Designing a minibinder for a Rhizobium PAS domain-containing protein

This site poses a problem of mixed chemistry: greasy side chains lie among charged ones, so a binder must cover the nonpolar surface without stranding a charge or crowding like charges together. The target is a PAS domain-containing protein from Rhizobium, and the site spans helices, strands and loops.

Target sequence: MSLTQSGSADIGSAADLAEAGVFTWDLGTDTVYADTTLAALFGFDAEVAQSGQPIIHFLDRIDAVDKPRIAQAIHEAIVTGAAYQQDYDILRPDGTRASVSAFGRCFRDAAGTPSHYAGIVCPKADERAPQDSLFWHCLQAYHLARQCGQWDMVRHLELALREFGHPLRATEAMH

Starting binder: MNFEGYSEAEIELLILIEGLKLRKRAKQEIEKDPDSNSPKMKELREIYDEISRNLYMSEEELEELQERFKKAIQ

Modelled complex:
């Protein structure tokens, strides 16, 4: 966090990072723990989301046209351990909509069985300021470069992502 | 579980999750007496291992494992 900028710039750095929602999902209890940003994206009460809910509560708020693809992608990420990235629309109970890009990965216990899933959900760039759109595109390129094994590109994209002030820890923890 | 209104992909995901929940319940029961060689404990370990090996289980396979678990703990 940069504290050297004063005025509205100081206020913006922590708030910009809060736009990405973060969750962890205990697969053995089917309990998703979401932060306040993720709760707002899906339209849940923050205390309910932070106390834990089954995955079906989240799936039911995904636009019907996206649901089968997202369920399949999550299932494959759990079984294979591969990094997950998918775009979808959320339909909130109040009738509003959010277009998002979600990133996640499944972790395994000592026996090699899926145990936890963690991820982030970001509003899509086309609903955001141009600087946020640039960040979103760099993040997409970073994940593709990792999938293709282009490690020099990954290194350059990591440096580029640092220019936006977002914590790479959240991105790296989603591996 | 009532799957009315869900796509095949959603149902498959929910079945996987229910299997992983059952696996954890079996582990919790095993941990109550981990050195036991009773038929109950052997069955619970088998249920645990079967789920660990079959993450693409069908609804019918899940229901069979759930019934075996119920019998084992009674």
């Amino acid at each position: 966090m940069s504290l050297t900028q004063s005025g509205s710039a100081d206020i913006g750095s922590a708030a910009d990072l809060a736009e990405a929602g973060v969750f962890t999902w205990d697969l053995g209890t089917d309990t998703v723990y979401a932060d306040t940003t993720l709760a707002a994206l899906f339209g849940f009460d923050a205390e309910v989301a932070q106390s834990g809910q089954p995955i079906i509560h989240f799936l039911d708020r995904i636009d019907a046209v996206d649901k089968p693809r997202i369920a399949q992608a999550i299932h494959e990420a759990i079984v294979t351990g591969a990094a997950y990235q998918q775009d979808y629309d959320i339909l909130r109970p109040d009738g509003t909509r959010a277009s998002v890009s979600a990133f996640g990965r499944c972790f395994r216990d000592a026996a090699g069985t899926p145990s936890h899933y963690a991820g982030i959900v970001c509003p899509k760039a086309d609903e955001r300021a141009p600087q946020d759109s640039l960040f979103w595109h760099c993040l997409q390129a970073y994940h593709l470069a990792r999938q293709c094994g282009q490690w020099d590109m990954v290194r350059h994209l990591e440096l580029a992502l640092r220019e936006f002030g977002h914590p790479l820890r959240a991105t790296e923890a989603m591996h | 579980m009532n799957f009315e209104g869900y796509s095949e992909a959603e149902i498959e995901l929910l079945i996987l999750i229910e299997g992983l929940k059952l696996r954890k319940r079996a582990k919790q029961e095993i941990e109550k007496d981990p050195d036991s060689n009773s038929p109950k404990m052997k069955e619970l370990r088998e249920i645990y291992d079967e789920i660990s090996r079959n993450l693409y289980m069908s609804e019918e396979e899940l229901e069979e494992l759930q019934e075996r678990f119920k019998k084992a703990i009674q």

The 74-residue binder lays its first helix across the site, with a loop residue or two making contact on either side. Every structure and binding outcome here comes from computation, not measurement. Each step makes one or more swaps in the parent, the best design so far. Swaps are always in the binder, and the target's residues are labelled as such.

1. Problem: Does L55R, in a loop, leave the predicted affinity intact? Solution: Yes, it is about the same. L55 packs against target P114. R55 instead rests on target V79 and makes a backbone hydrogen bond to target H75, but brings its positive charge near target R108. These gains and costs may cancel. The starting design remains the parent.

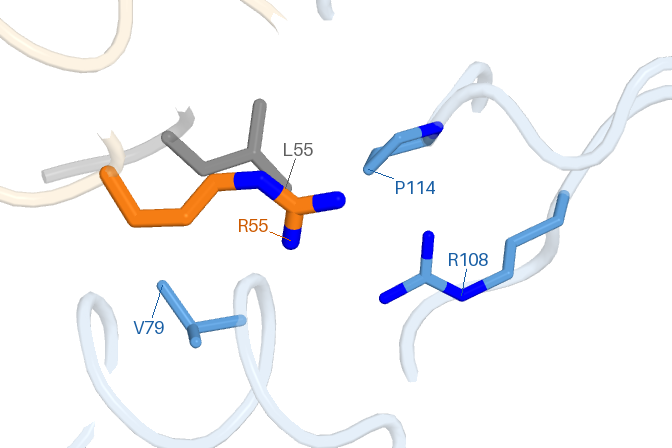
L55R with target V79, R108 and P114, the old side chain in gray, the new one in orange and target residues in blue. These views use one predicted model apiece and draw its polar contacts as dashes; the text follows the consensus of the predictions, so the two can differ.

2. Problem: Does Y6I, in the loop before helix 1, make the binder stick better? Solution: No, predicted binding is worse. Y6 packs against target I56 and D60 and hydrogen-bonds to the aspartate. The variant cannot be placed reliably, so its contacts are unknown, but isoleucine has no polar group to offer D60, which may be the trouble. The swap is dropped.

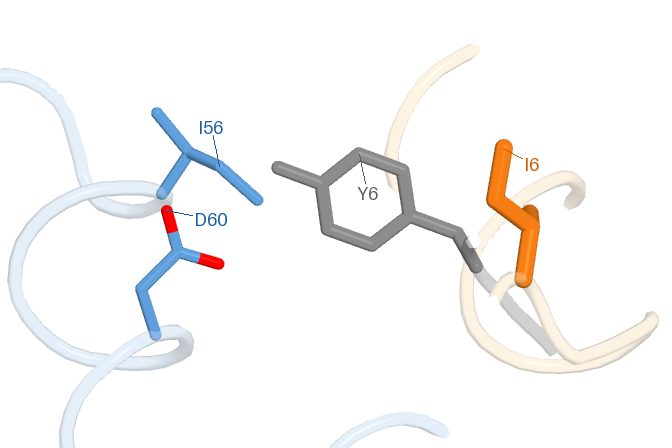
Y6I beside target I56 and D60.

3. Problem: Is there reason to worry that Y6R might wreck binding? Solution: No, it is predicted to enhance binding greatly. Arginine keeps the tyrosine's packing on target I56 and turns the hydrogen bond with target D60 into a salt bridge. A long carbon stem with a positive tip seems well suited to a greasy residue beside an acid. This variant becomes the parent.

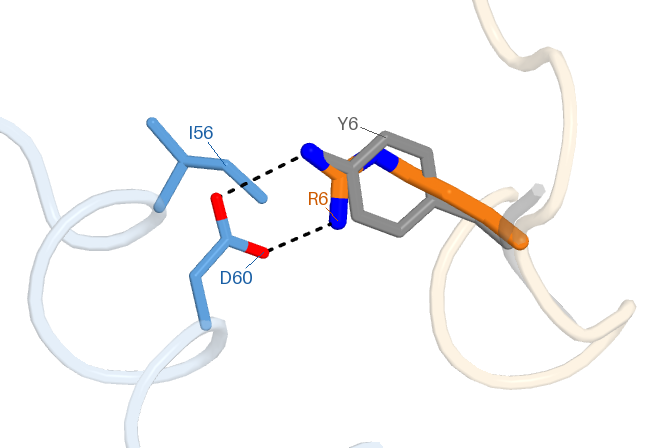
Y6R beside target I56 and D60.

4. Problem: How does R6Y+A9S+E10R compare with the parent? Solution: It is predicted to underperform by a wide margin. In the parent, R6 pairs with target D60, while on helix 1, A9 lies against target P68 and Q72, and E10 against target K67 and A71. No dependable pose emerges for the variant. Giving up the salt bridge probably hurts, and R10 might repel K67, but this step cannot divide the blame. The parent stays.

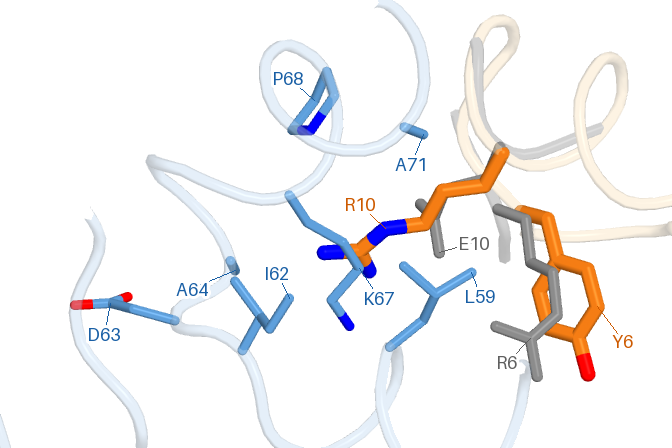
E10R and R6Y, laid onto the earlier design's pose, with target residues including L59, K67, P68 and A71.

5. Problem: Is the R6E+S7L+K24H variant a poorer binder than the parent? Solution: Yes, far poorer by prediction. The parent has salt bridges from R6 to target D60 and from K24, on helix 1, to target D26, and its loop residue S7 touches target P68. The variant's position is uncertain. Glutamate would face an acid and histidine is mostly uncharged, so both bridges are plausibly lost. None of the swaps is kept.

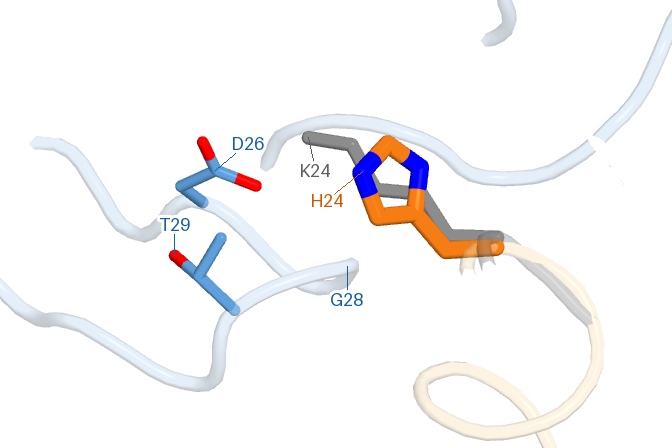
K24H, laid onto the earlier design's pose, with target D26, G28 and T29.

6. Problem: Does I17M, in the middle of helix 1, preserve affinity? Solution: No, the computed affinity drops. I17 packs against target W25 and D30, and methionine keeps both while also reaching target L27. The contacts do not explain the loss, though a compact, branched side chain may fit more snugly than a flexible one. I17 stays.

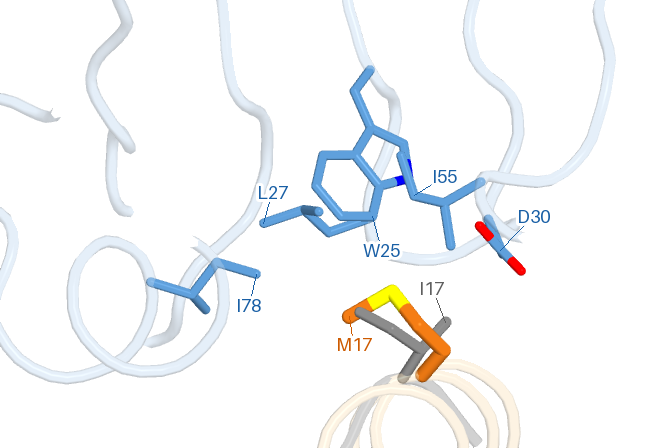
I17M with target residues including W25, L27 and D30.

7. Problem: Would R6K help the binder hold the target? Solution: No, it makes predicted binding much worse. Lysine, like arginine, packs on target I56 and forms a salt bridge with target D60. Elsewhere, binder E18 comes close to the like charge of target D30. Positive charge alone appears insufficient at position 6; arginine's flat tip, able to donate several hydrogen bonds, may matter. R6 is retained.

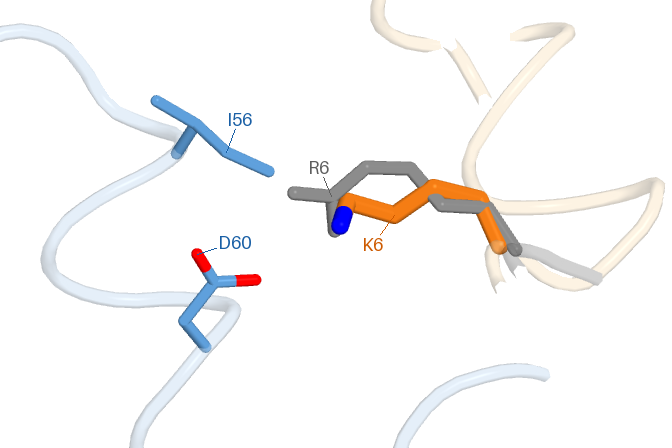
R6K beside target I56 and D60.

8. Problem: Should one worry about L16E on helix 1? Solution: Yes, binding is predicted to worsen. L16 packs against target H75 and I78. Glutamate touches both and adds a hydrogen bond to H75, but that bond probably fails to repay the cost of pulling a charged group out of water and setting it beside isoleucine. The parent is unchanged.

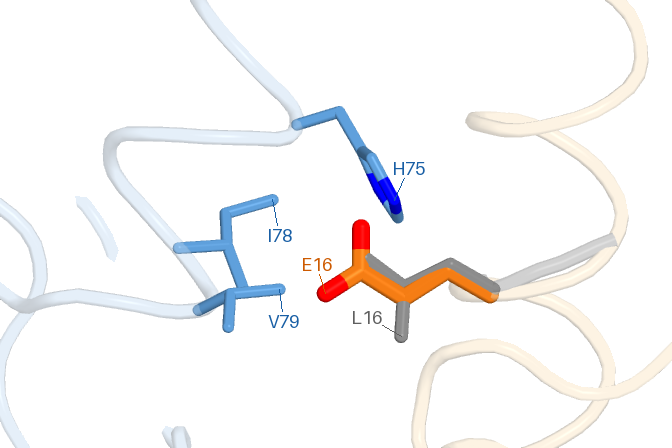
L16E with target H75, I78 and V79.

9. Problem: How does the loop swap Y56F measure up to the parent? Solution: It falls far short in the prediction. Both rings pack against target H75 and V79, but the variant loses a backbone hydrogen bond from binder L55 to H75. The tyrosine hydroxyl, which bonds to target E76 in the starting design though not in this parent, may help position the loop. Y56 is kept.

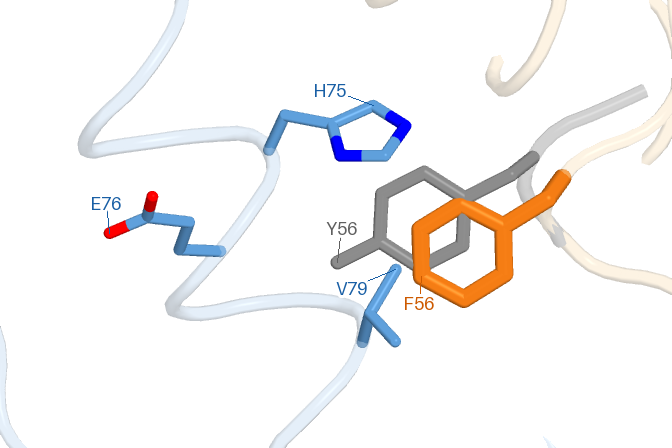
Y56F with target H75, E76 and V79.

10. Problem: Does L14Y, on helix 1, give a poorer binder? Solution: Yes, it is modelled as poorer. L14 touches target I56, and tyrosine extends to target L59 as well. Meanwhile binder R6 ends up near the positive target K67, and binder L55 loses its backbone bond to target H75. The bulkier ring may nudge the binder out of its preferred seat. L14 stays.

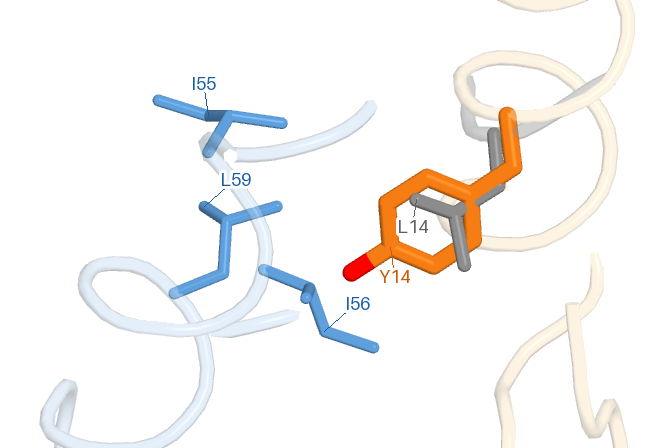
L14Y with target I55, I56 and L59.

11. Problem: Does affinity survive L13I+L16I+K21Q, all on helix 1? Solution: No, it is predicted to fall steeply. In the parent, L13 sits against target A71, I74 and H75, L16 against target H75 and I78, and K21 against target T29. The variant has no trustworthy pose. Isoleucine branches nearer the backbone than leucine and may fit poorly here, but no swap is isolated. All three are discarded.

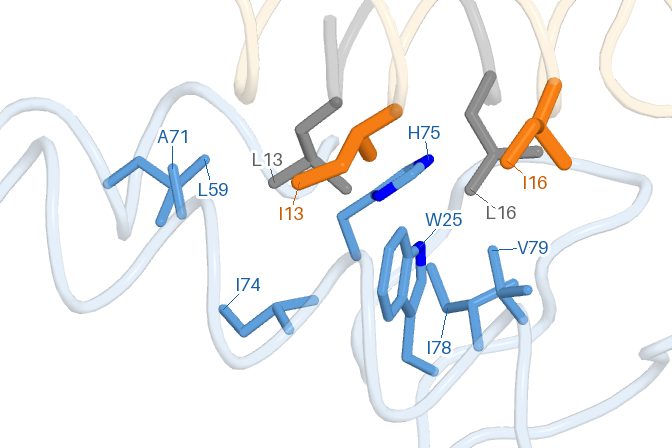
L13I and L16I with target residues including A71, I74, H75 and I78.

12. Problem: Does E12P, early in helix 1, make the binder stick better? Solution: Yes, it improves predicted binding. E12 only grazes target H75, whereas proline packs against it. Proline often disrupts helices, but may be tolerated this near the start of one, where its ring offers a small nonpolar surface. The gain comes although binder S7 leaves target P68 and binder L55 loses its backbone bond to H75, so that bond seems dispensable. This is the new parent.

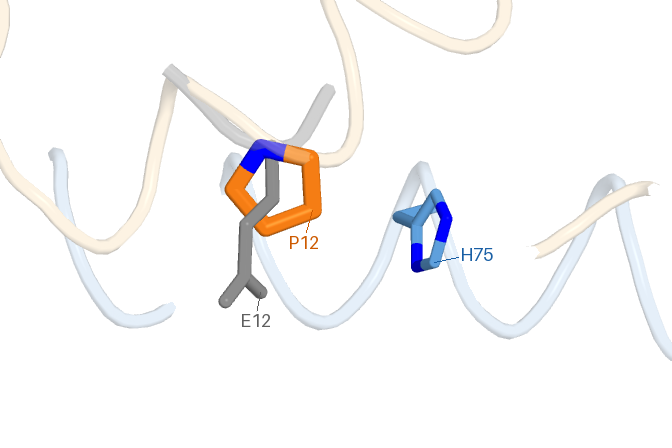
E12P beside target H75.

13. Problem: Is A9S+L20M+L55R cause for concern? Solution: Yes, binding is expected to weaken. S9 touches target P68 as alanine does. On helix 1, M20 keeps leucine's contact with target L27 and adds target T113. R55 retains target P114, adds target V79 and bonds to the backbone of target G112, but lies near target R108. That repulsion could contribute, although L55R alone makes little difference in step 1. The parent stands.

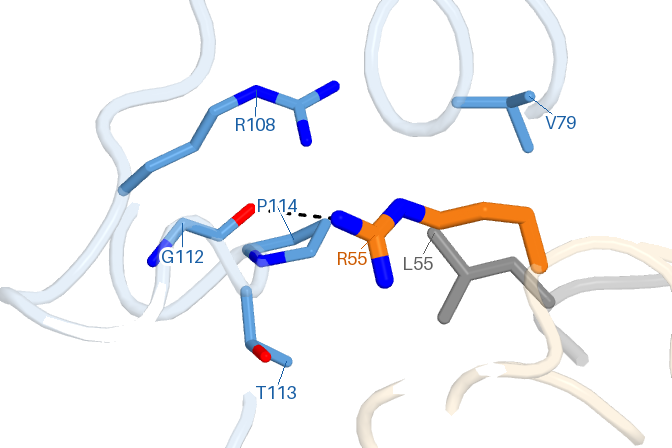
L55R with target V79, R108, G112, T113 and P114.

14. Problem: How does L20M by itself compare with the parent? Solution: It is predicted to underperform. Methionine again adds target T113 to the contact that leucine makes with target L27, so lost packing is not an evident cause. This swap could account for some or all of the decline in step 13. It is not adopted here.

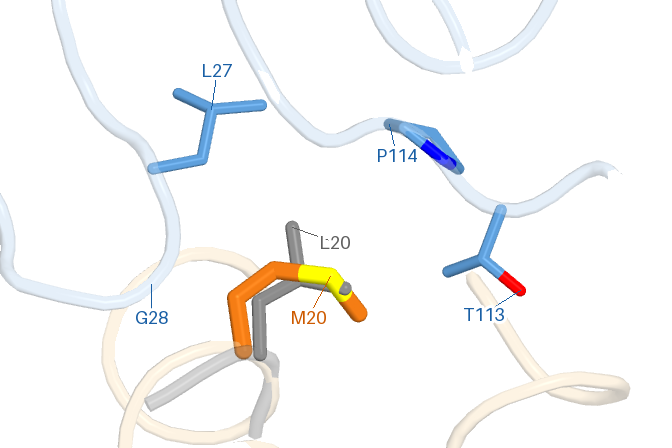
L20M with target L27, G28, T113 and P114.

15. Problem: Is the L16F variant a poorer binder than the parent? Solution: Yes, it is computed to be much poorer. Phenylalanine keeps leucine's contacts with target H75 and I78 and reaches target P114, but binder P12 no longer packs on H75. The ring may be too large and lift the neighbouring turn away. Taken with step 8, this suggests that position 16 needs both nonpolar character and moderate size. L16 stays.

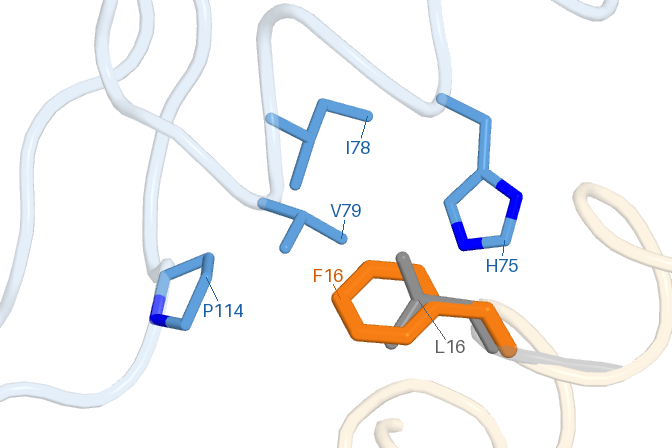
L16F with target H75, I78, V79 and P114.

16. Problem: Does L20M+K24R+M41A leave affinity intact? Solution: Predicted affinity actually increases. M20 touches target L27 and T113, as before. R24 keeps lysine's salt bridge to target D26 and its packing on target G28, while giving up target T29. Position 41, on helix 2, has no lasting target contact with either side chain. Since L20M alone is unfavorable, the gain presumably involves K24R, M41A or an interplay among the swaps; the contacts cannot say which. All three pass into the new parent.

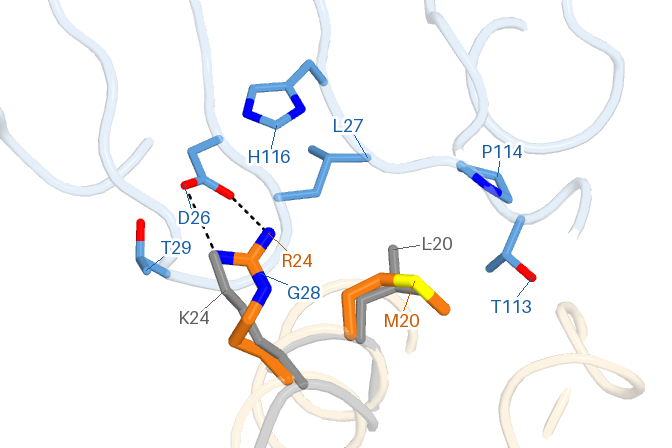
K24R and L20M with target residues including D26, L27, G28 and T113.

17. Problem: Does R6Y make this parent stick better? Solution: No, predicted binding is far worse. Tyrosine still packs on target I56, but the salt bridge to target D60 is gone, and binder A9 loses target Q72. Binder E10 gains a salt bridge to target K67, and the like-charge pairings of R6 with K67 and E10 with D60 disappear. These benefits apparently cannot replace the R6 bridge. The swap is dropped.

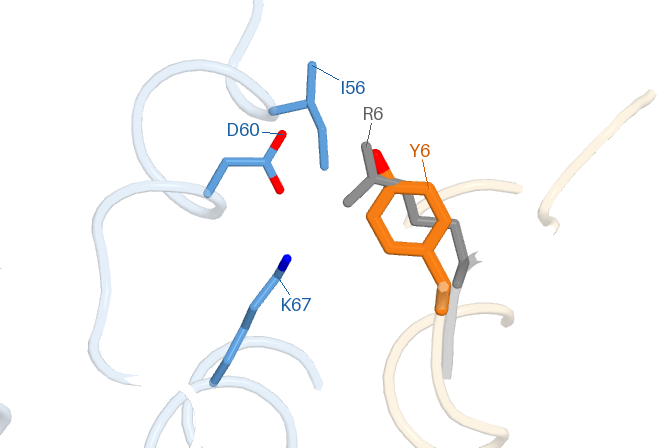
R6Y with target I56, D60 and K67.

The best design overall comes from step 16 and carries Y6R+E12P+L20M+K24R+M41A. It is predicted to bind far better than the starting design, and its interface is modelled with confidence.

Final binder: MNFEGRSEAEIPLLILIEGMKLRRRAKQEIEKDPDSNSPKAKELREIYDEISRNLYMSEEELEELQERFKKAIQ

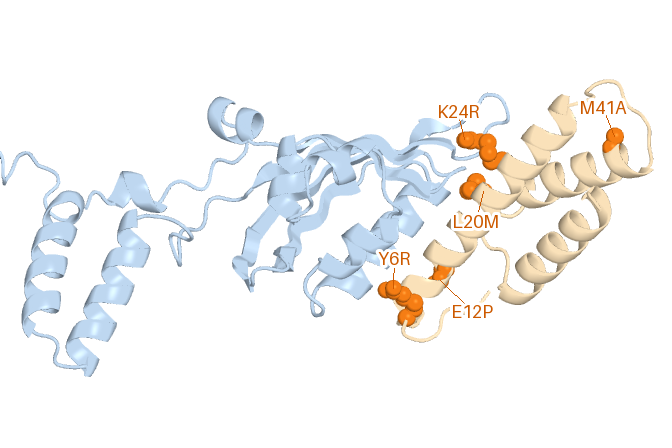
The whole final complex, with the target in pale blue, the binder in pale orange and the side chains that differ from the start as orange spheres.

The predictions favor a binder with a nonpolar middle and positive side chains facing the target's acids. The clearest preference is arginine at binder position 6, against target I56 and D60; tyrosine and lysine both do far worse. At the other end of the helix, binder R23 and R24 pair with target D109 and D26, though R23 is never varied and neither R24 nor its neighbour M20 shows a benefit alone.

Between these anchors, the favored design has P12 on target H75, L13 on target A71, I74 and H75, L16 on target H75 and I78, and I17 on target W25. Leucine is preferred to tyrosine at binder position 14, and tyrosine to phenylalanine at binder position 56, beside target H75 and V79. The predictions argue against a charge at position 16, aromatic bulk at 14 or 16, and methionine at 17. On this surface, reaching more target residues is no assurance of a better design.